Changing a nanobody's side chains against a Trichomonas protein

The target is a DUF4833 domain-containing protein from Trichomonas vaginalis.

Target sequence: MTQEKVSYELFRFTKSENKNYVVYEVVMKKDDPTKMDTVHGYWVLGQTDGSIEELNWFEKKFGYGIQIDKVEEDKITFHCVAIKYFVLICEKAGDKYQCRTEIDGVQAYISSIYIDVTTVILIKPVIHSITVTGHAVDDGREVKQVIVPNKK

Starting nanobody, numbered sequentially along the chain: QVQLVESGGGLVQAGGSLKVSCAASGRTLGELHNAWFRQAPGKEREFVSGIDTDGTTGYADSVKGRFTISRDNTKNTVSLQMDSLKPEDTAVYYCAAIDTELSSNLGFFFIDYWGQGTQVTVSS

Structure prediction before any mutation:
């Protein structure tokens, strides 16, 4: 007997160049769907037909992927590959699974990440900014943080 | 600085094999993540294969099982063995190196090191 996957959408990573986006979801354990197993990201091809594709190796490692840092009974700590030191905690808040993170110095439940990027002359993407948007844990107000690339 | 030079491209019949190589100067490729991308006329550049600093490899679905990436740290080269070639594999193949330590706040998309490309043409 095959059981279906139980998962819940957490937030989306959208981009300036086209309508394709990545959905991040928490996947529940097969044997106990009240317990979180992992966080998983996948493409929705909004530019064409809305079909679903898995991230490829390069995208997982250098783009829209995530790294699981710790799995605990009631939370998963992870970070987005795209933003160094951007740590998120997936937890149950009321009836929903949400990701808590720091946005502009404020503890917030993230709602989206947006990347403003342009592919320049054949070979090099230029990242202009990444915008993280969420709602403050204390009062629900919208908070935003704009991250601009730094090179060493 | 890092310079990347591809070689080994050419014309091959469908079903054939070809090996492209990328030689590096300026830095040791084993200190960098390495990748092959390709671009066909009128299409966007796409990921083909990669190898990270730990030697872990990955492939695009369209080439998996037919292409093999390898790195030779003694020769400072990364190579792509392409078997069972199809006309759809016709493209300019680009070597790339990724140094995730070049940015203090972003972990991706800073491919600052690209080769000039080598043409692979697969005839039917």
């Amino acid at each position: 007997m095959t059981q279906e996957k139980v998962s819940y959408e957490l937030f989306r990573f959208t981009k300036s160049e086209n309508k394709n986006y990545v959905v991040y979801e928490v996947v529940m354990k097969k044997d106990d769907p009240t317990k979180m197993d992992t966080v998983h990201g996948y493409w929705v091809l909004g530019q064409t037909d809305g079909s679903i594709e898995e991230l490829n190796w390069f995208e997982k490692k250098f783009g829209y992927g995530i790294q699981i840092d710790k799995v605990e009974e009631d939370k998963i700590t992870f970070h987005c590959v795209a933003i160094k030191y951007f740590v998120l905690i997936c937890e149950k808040a009321g009836d929903k699974y949400q990701c808590r993170t720091e946005i502009d110095g404020v503890q917030a439940y993230i709602s989206s990440i947006y990347i403003d990027v342009t592919t320049v002359i054949l070979i090099k993407p230029v990242i202009h900014s990444i915008t993280v948007t969420g709602h403050a844990v204390d009062d629900g107000r919208e908070v935003k943080q704009v991250i601009v690339p730094n090179k060493k | 600085q890092v310079q990347l030079v591809e070689s080994g491209g050419g014309l091959v019949q469908a079903g054939g094999s070809l090996k492209v190589s990328c030689a590096a100067s300026g830095r040791t490729l084993g200190e960098l993540h390495n990748a092959w991308f390709r671009q066909a006329p009128g299409k966007e550049r796409e990921f083909v294969s990669g190898i990270d600093t730990d030697g872990t490899t990955g492939y695009a679905d369209s080439v998996k099982g037919r292409f093999t990436i390898s790195r030779d740290n003694t020769k400072n080269t990364v190579s792509l063995q392409m078997d069972s070639l199809k006309p759809e594999d016709t493209a300019v193949y680009y070597c790339a190196a990724i140094d995730t330590e070049l940015s203090s706040n972003l972990g991706f998309f800073f491919i600052d090191y690209w080769g000039q490309g080598t043409q692979v043409t697969v005839s039917s």

All structures and effects on binding here are computed predictions, not measurements.

The first design, p.Asn105Lys + p.Gly107Arg, ranks far lower than the start, which remains the working design. In the binder's CDR3 loop, Asn105 originally hydrogen-bonds to the backbone of target Val148 and Asn150, while Gly107 pairs its backbone with target Ala82. A long lysine probably cannot reproduce asparagine's bonds, but the variant has no reliable pose to confirm this.

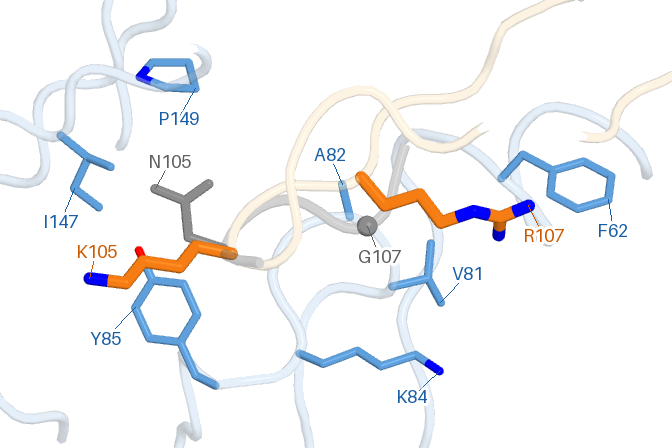
The p.Asn105Lys + p.Gly107Arg sites with target Ala82, Lys84 and Pro149, showing old side chains in gray, new ones in orange and target residues in blue. These views use one predicted model apiece and draw its polar contacts as dashes; some don't hold up in repeat predictions, and the text doesn't count them.

With p.Asp52His + p.Ile98Pro, the nanobody comes out far behind in the prediction and cannot be placed with confidence. Binder Asp52, in CDR2, normally forms a salt bridge with target Lys61, and Ile98, in CDR3, rests against target Phe62. Histidine removes the negative charge and proline restricts the backbone, so either could be responsible.

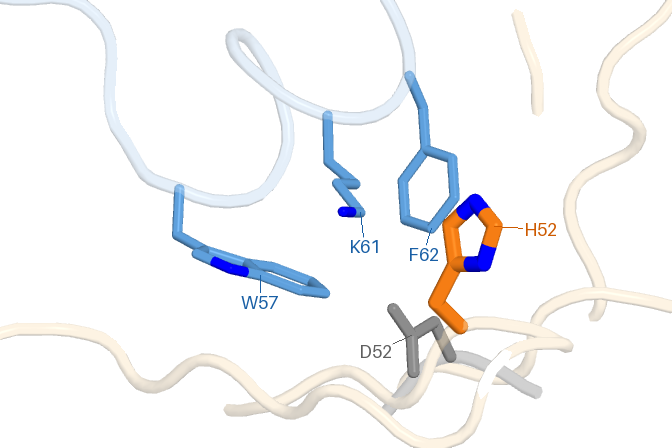
The p.Asp52His site with target Trp57, Lys61 and Phe62.

The pair p.Asp52Leu + p.Asn105Asp is far inferior by the score. Leucine touches target Trp57 and Phe62 but gives up the salt bridge. Binder Asp105 loses asparagine's hydrogen bonds, plausibly because a carboxylate cannot donate to backbone carbonyls.

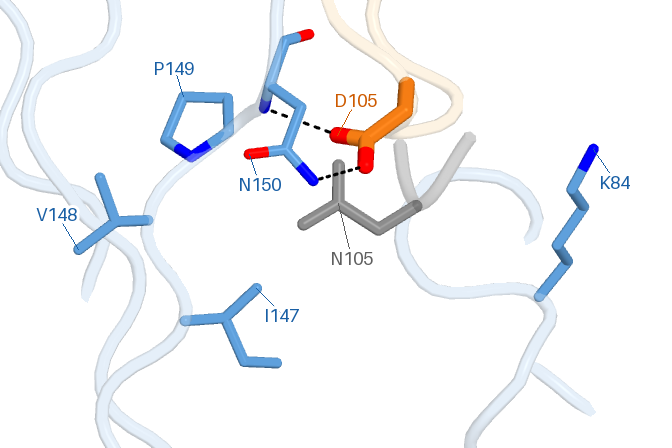
The p.Asn105Asp site with target Lys84, Val148, Pro149 and Asn150.

Next, p.Thr56Asp + p.Ser103Gly + p.Leu106Ile + p.Phe108Leu ranks higher and becomes the working design. Where threonine only grazes the target, binder Asp56 hydrogen-bonds to target Trp57 and forms a salt bridge with Lys61. Binder Ile106 keeps target Ile127 and Pro149 and also reaches Ile130, Ile147 and Val148, suggesting a closer fit to this hydrophobic patch. Binder Gly103 loses a bond to target Lys84, and Leu108 covers less than phenylalanine, but neighboring Phe109 gains a backbone bond with target Phe62. No single mutation can take the credit.

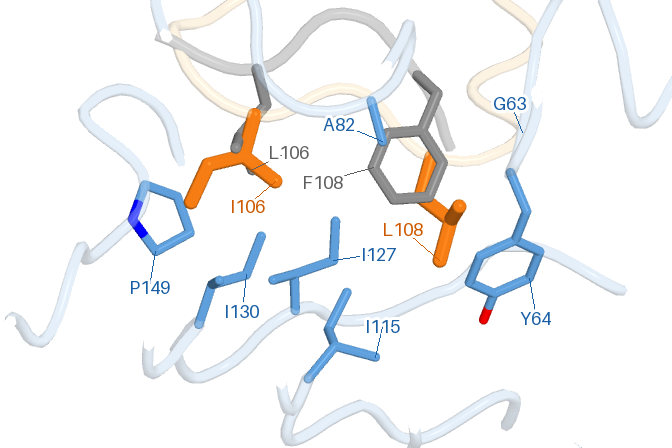
The p.Leu106Ile + p.Phe108Leu sites with target Gly63, Tyr64, Ile127, Ile130 and Pro149.

The design p.Gly50Ala + p.Thr100Ile + p.Ser104Lys + p.Ile111Val falls far behind in the prediction. Binder Ala50 now presses on target Trp57, and Asp56 loses its hydrogen bond to that ring. The shorter Val111 hardly reaches target Phe58, while binder Ile100 and Lys104 add no firm contact. Binder Asn105 also loses its bonds to target Lys84 and Val148.

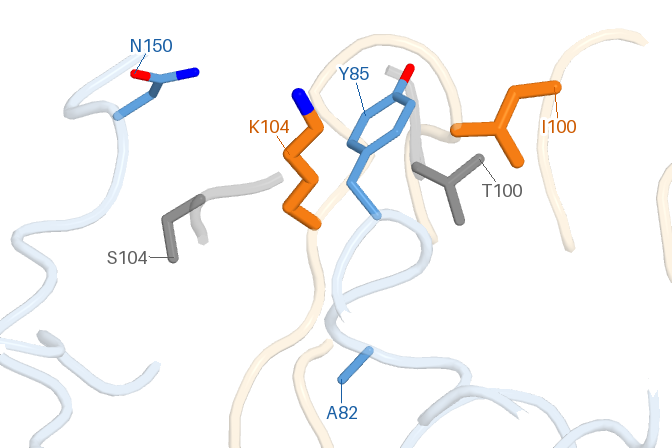
The p.Thr100Ile + p.Ser104Lys sites with target Ala82, Tyr85 and Asn150, the old binder overlaid on the new pose.

Combining p.Gly50Ala + p.Ile106Val gives a far lower rank. Valine, smaller than isoleucine, lets go of target Ile147 and Val148. Alanine again meets target Trp57 as the hydrogen bond from binder Asp56 disappears, which suggests that even a methyl group disturbs this spot.

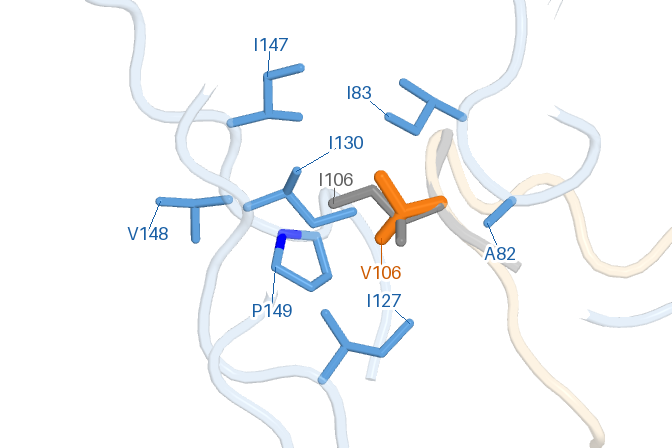
The p.Ile106Val site with target Ile127, Ile130, Ile147, Val148 and Pro149.

By the score, p.Ile106Leu + p.Phe109Asp is inferior to the working design. Binder Phe109 lies across target Phe58, Glu59, Phe62, Gly63 and Tyr64, whereas aspartate leaves that largely aromatic surface for a salt bridge with target Lys151. Leucine loses target Ile127 and Val148. The new charge pair apparently does not repay the lost packing.

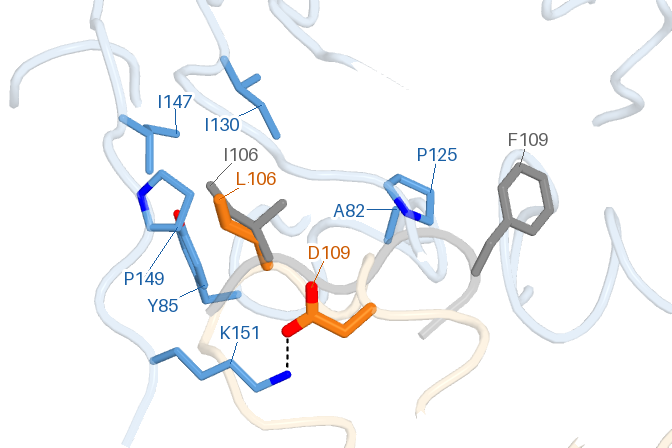
The p.Ile106Leu + p.Phe109Asp sites with target Ile130, Ile147, Pro149 and Lys151.

The set p.Ile51Leu + p.Gly58Gln + p.Ile98Met + p.Ile106Ala ranks far lower, with no trustworthy pose. Alanine is probably too small for the patch that binder Ile106 fills. However, methionine also replaces a side chain seated on target Phe58 and Phe62, and the other mutations border target Trp57, so the cause stays open.

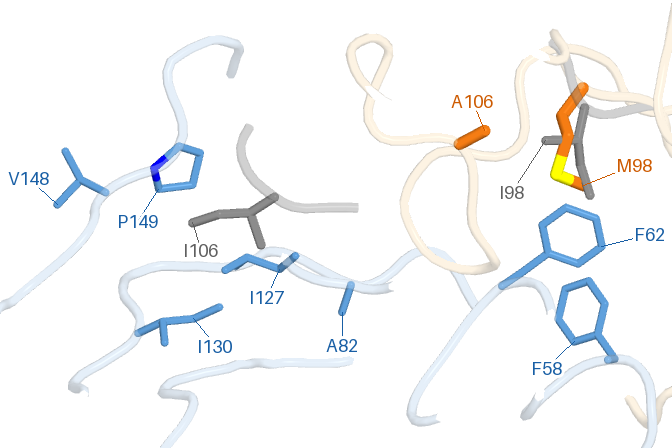
The p.Ile98Met + p.Ile106Ala sites with target Phe58, Phe62, Ile127 and Ile130, the variant overlaid on the earlier pose.

With p.Leu102Val + p.Ile106Leu, the design comes out behind in the prediction. Binder position 102 has no lasting contact either way. Leu106 trades target Ile147 and Val148 for Ile83, and binder Asn105 loses its backbone bond with target Lys84. Since leucine and isoleucine are isomers, the branch point at 106 seems to matter.

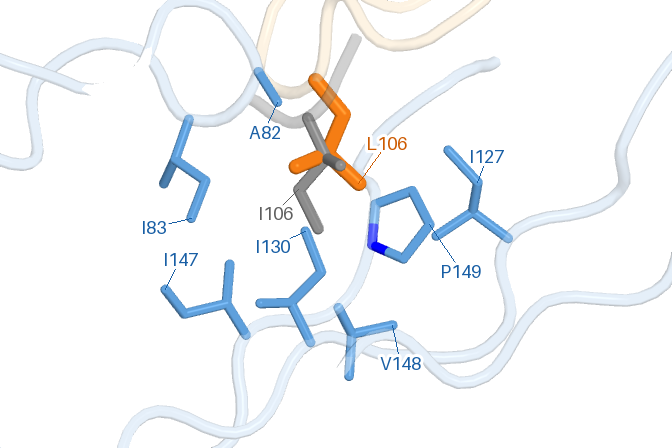
The p.Ile106Leu site with target Ile83, Ile127, Ile147 and Val148.

The combination p.Gly50Arg + p.Ile51Glu + p.Thr100Pro + p.Phe110Tyr is far inferior by the score. It puts charges near target Trp57, a proline in CDR3, and a hydroxyl on the ring that meets target Pro125 and Ile127. No dependable pose emerges to tell these effects apart.

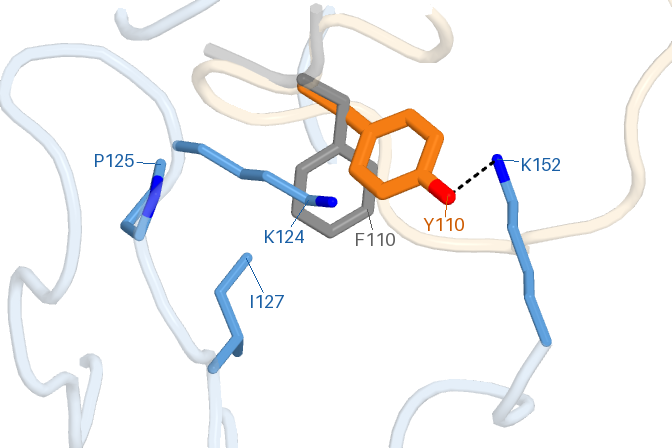
The p.Phe110Tyr site with target Lys124, Pro125 and Ile127.

Making p.Ile98Leu + p.Thr100Ser lowers the rank. Binder Leu98 keeps target Phe62 but loses Phe58, and Ser100 makes no stable contact. Farther along the loop, Asn105 loses its bonds to target Lys84 and Val148, so even conservative mutations may shift the rest of CDR3.

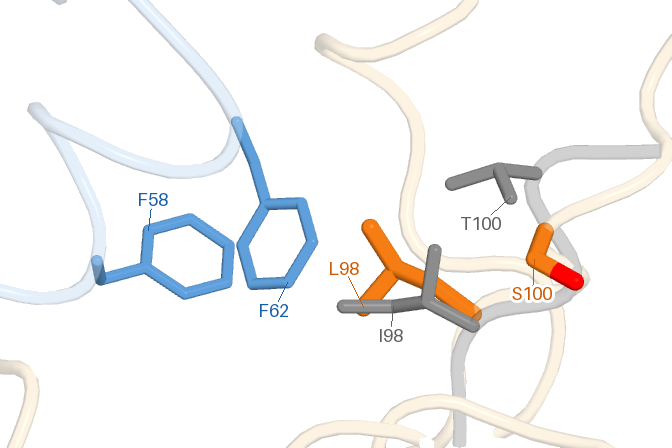
The p.Ile98Leu + p.Thr100Ser sites with target Phe58 and Phe62.

The design p.Gly107Arg + p.Phe109Leu comes out ahead in the prediction and is now the working design. Binder Arg107 keeps the backbone bond with target Ala82 and adds no side-chain contact. Leu109 no longer packs against target Phe62 but preserves the backbone bond to it and the remaining packing. Elsewhere, binder Phe47, Thr100 and Leu108 gain contact with target Asn56, Phe62 and Ala82, respectively, so the benefit may be indirect. Arginine's acceptance here points to Lys105 as the likelier problem in the first design.

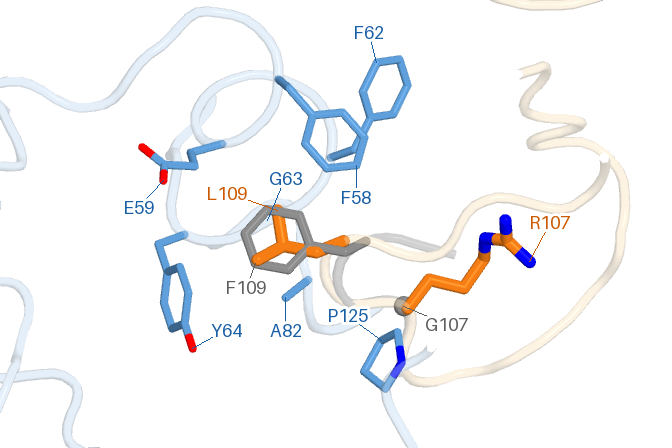
The p.Gly107Arg + p.Phe109Leu sites with target Phe58, Phe62, Tyr64 and Ala82.

Against this working design, p.Asn34Tyr + p.Thr100Val + p.Asn105Tyr + p.Arg107Tyr ranks lower. Binder Tyr107 still bonds to target Ala82, as a backbone interaction allows. Tyr105, however, exchanges asparagine's hydrogen bonds for contact with target Tyr85, a likely cost. Binder Val100 loses target Phe62, and Tyr34 in CDR1 finds no steady partner.

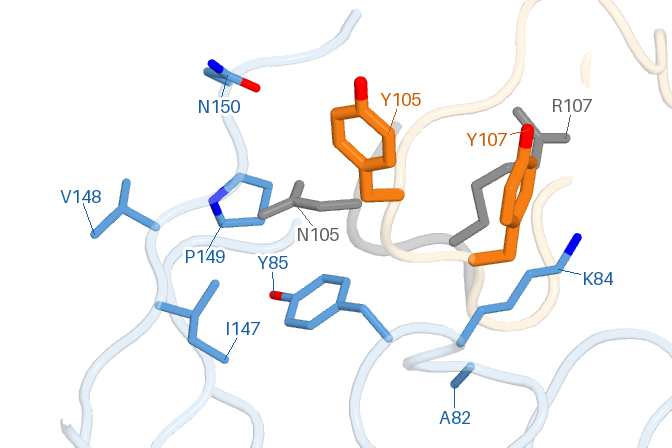
The p.Asn105Tyr + p.Arg107Tyr sites with target Ala82, Lys84, Tyr85 and Asn150.

The prediction puts p.Asp56Gly + p.Asn105Asp + p.Leu108Phe + p.Leu109Gly behind. Binder Phe108 reaches farther, adding target Phe13 and Ile127. That apparently cannot offset the binder's losses: Gly56 drops the bonds to target Trp57 and Lys61, Asp105 loses its hydrogen bonds, and Gly109 retains only its backbone bond.

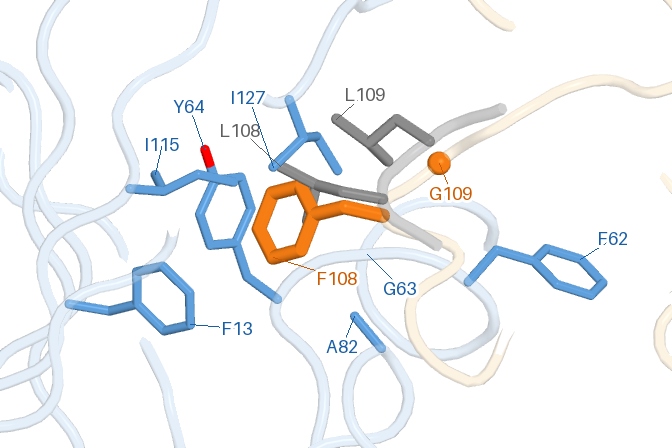
The p.Leu108Phe + p.Leu109Gly sites with target Phe13, Phe62, Tyr64 and Ile127.

With p.Gly50Phe + p.Ile51Phe + p.Gly58Tyr + p.Ile98Leu, the nanobody ranks far lower. Binder positions 50, 51 and 58 only brush target Trp57 in the working design, but light contact need not mean spare room. The rings may crowd this area, though the pose is too uncertain to show it.

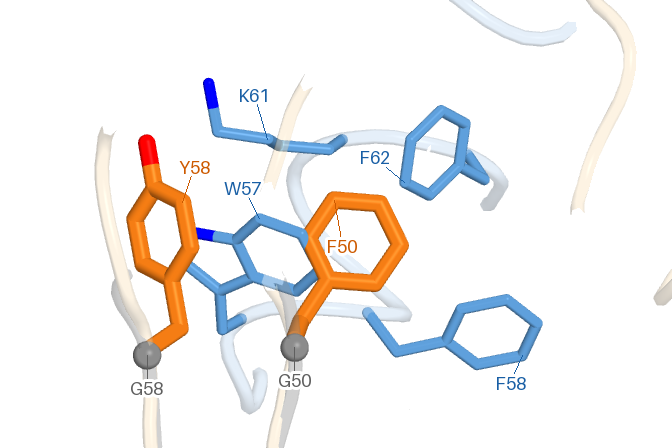
The p.Gly50Phe + p.Gly58Tyr sites with target Trp57, Phe58 and Lys61, the variant overlaid on the earlier pose.

The pair p.Ile98Thr + p.Leu109Phe is inferior by the score. Binder Phe109 adds packing with target Phe62 and Pro125, and new hydrogen bonds appear elsewhere. Yet the smaller, more polar Thr98 loses target Phe58, as does binder Ile111. Covering that ring may matter more than the added contacts.

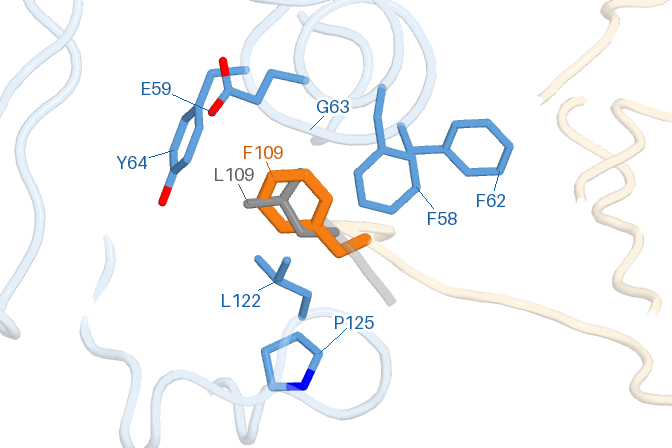
The p.Leu109Phe site with target Phe58, Phe62, Tyr64 and Pro125.

The design p.Gly58Arg + p.Asn105Tyr + p.Ile106Thr + p.Arg107Phe comes out far behind in the prediction and has no credible placement. It removes the amide of binder Asn105 and makes hydrophobic position 106 polar, probably undermining adjacent anchors together.

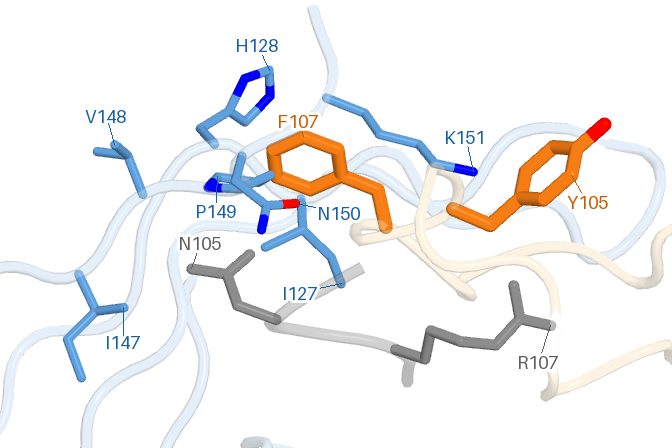
The p.Asn105Tyr + p.Arg107Phe sites with target Ile127, Val148, Pro149 and Asn150, the variant overlaid on the earlier pose.

The best design overall carries p.Thr56Asp + p.Ser103Gly + p.Leu106Ile + p.Gly107Arg + p.Phe108Leu + p.Phe109Leu. It ranks far higher than the start, and its interface is predicted with confidence.

Final sequence: QVQLVESGGGLVQAGGSLKVSCAASGRTLGELHNAWFRQAPGKEREFVSGIDTDGDTGYADSVKGRFTISRDNTKNTVSLQMDSLKPEDTAVYYCAAIDTELGSNIRLLFIDYWGQGTQVTVSS

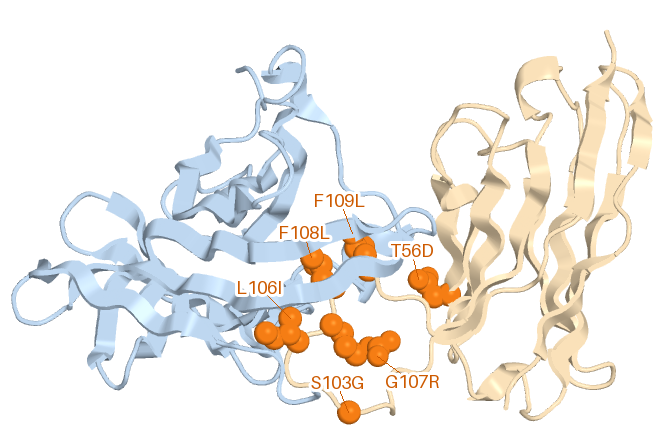
The final complex, with the target pale blue, the binder pale orange and side chains that differ from the start as orange spheres.

The predictions favor a binder whose CDR3 combines bonds to the target's backbone with well-shaped hydrophobic side chains. That means asparagine at 105 for target Lys84, Val148 and Asn150, and isoleucine at 106 for the patch around target Ile130 and Ile147. Position 107 bonds through its backbone and accepts arginine. Leucines at 108 and 109 suit the surface around target Gly63 and Tyr64, while binder Ile98 and Ile111, with framework Phe37 and Phe47, cover target Phe58. In CDR2, aspartates at 52 and 56 are favored beside target Trp57 and Lys61.

The predictions disfavor designs that enlarge binder Gly50 or Gly58, replace Asn105, reshape Ile98 or Ile106, put a negative charge at 109, or introduce proline at 98 or 100. Because the mutations always come in groups, each single-position preference remains an inference.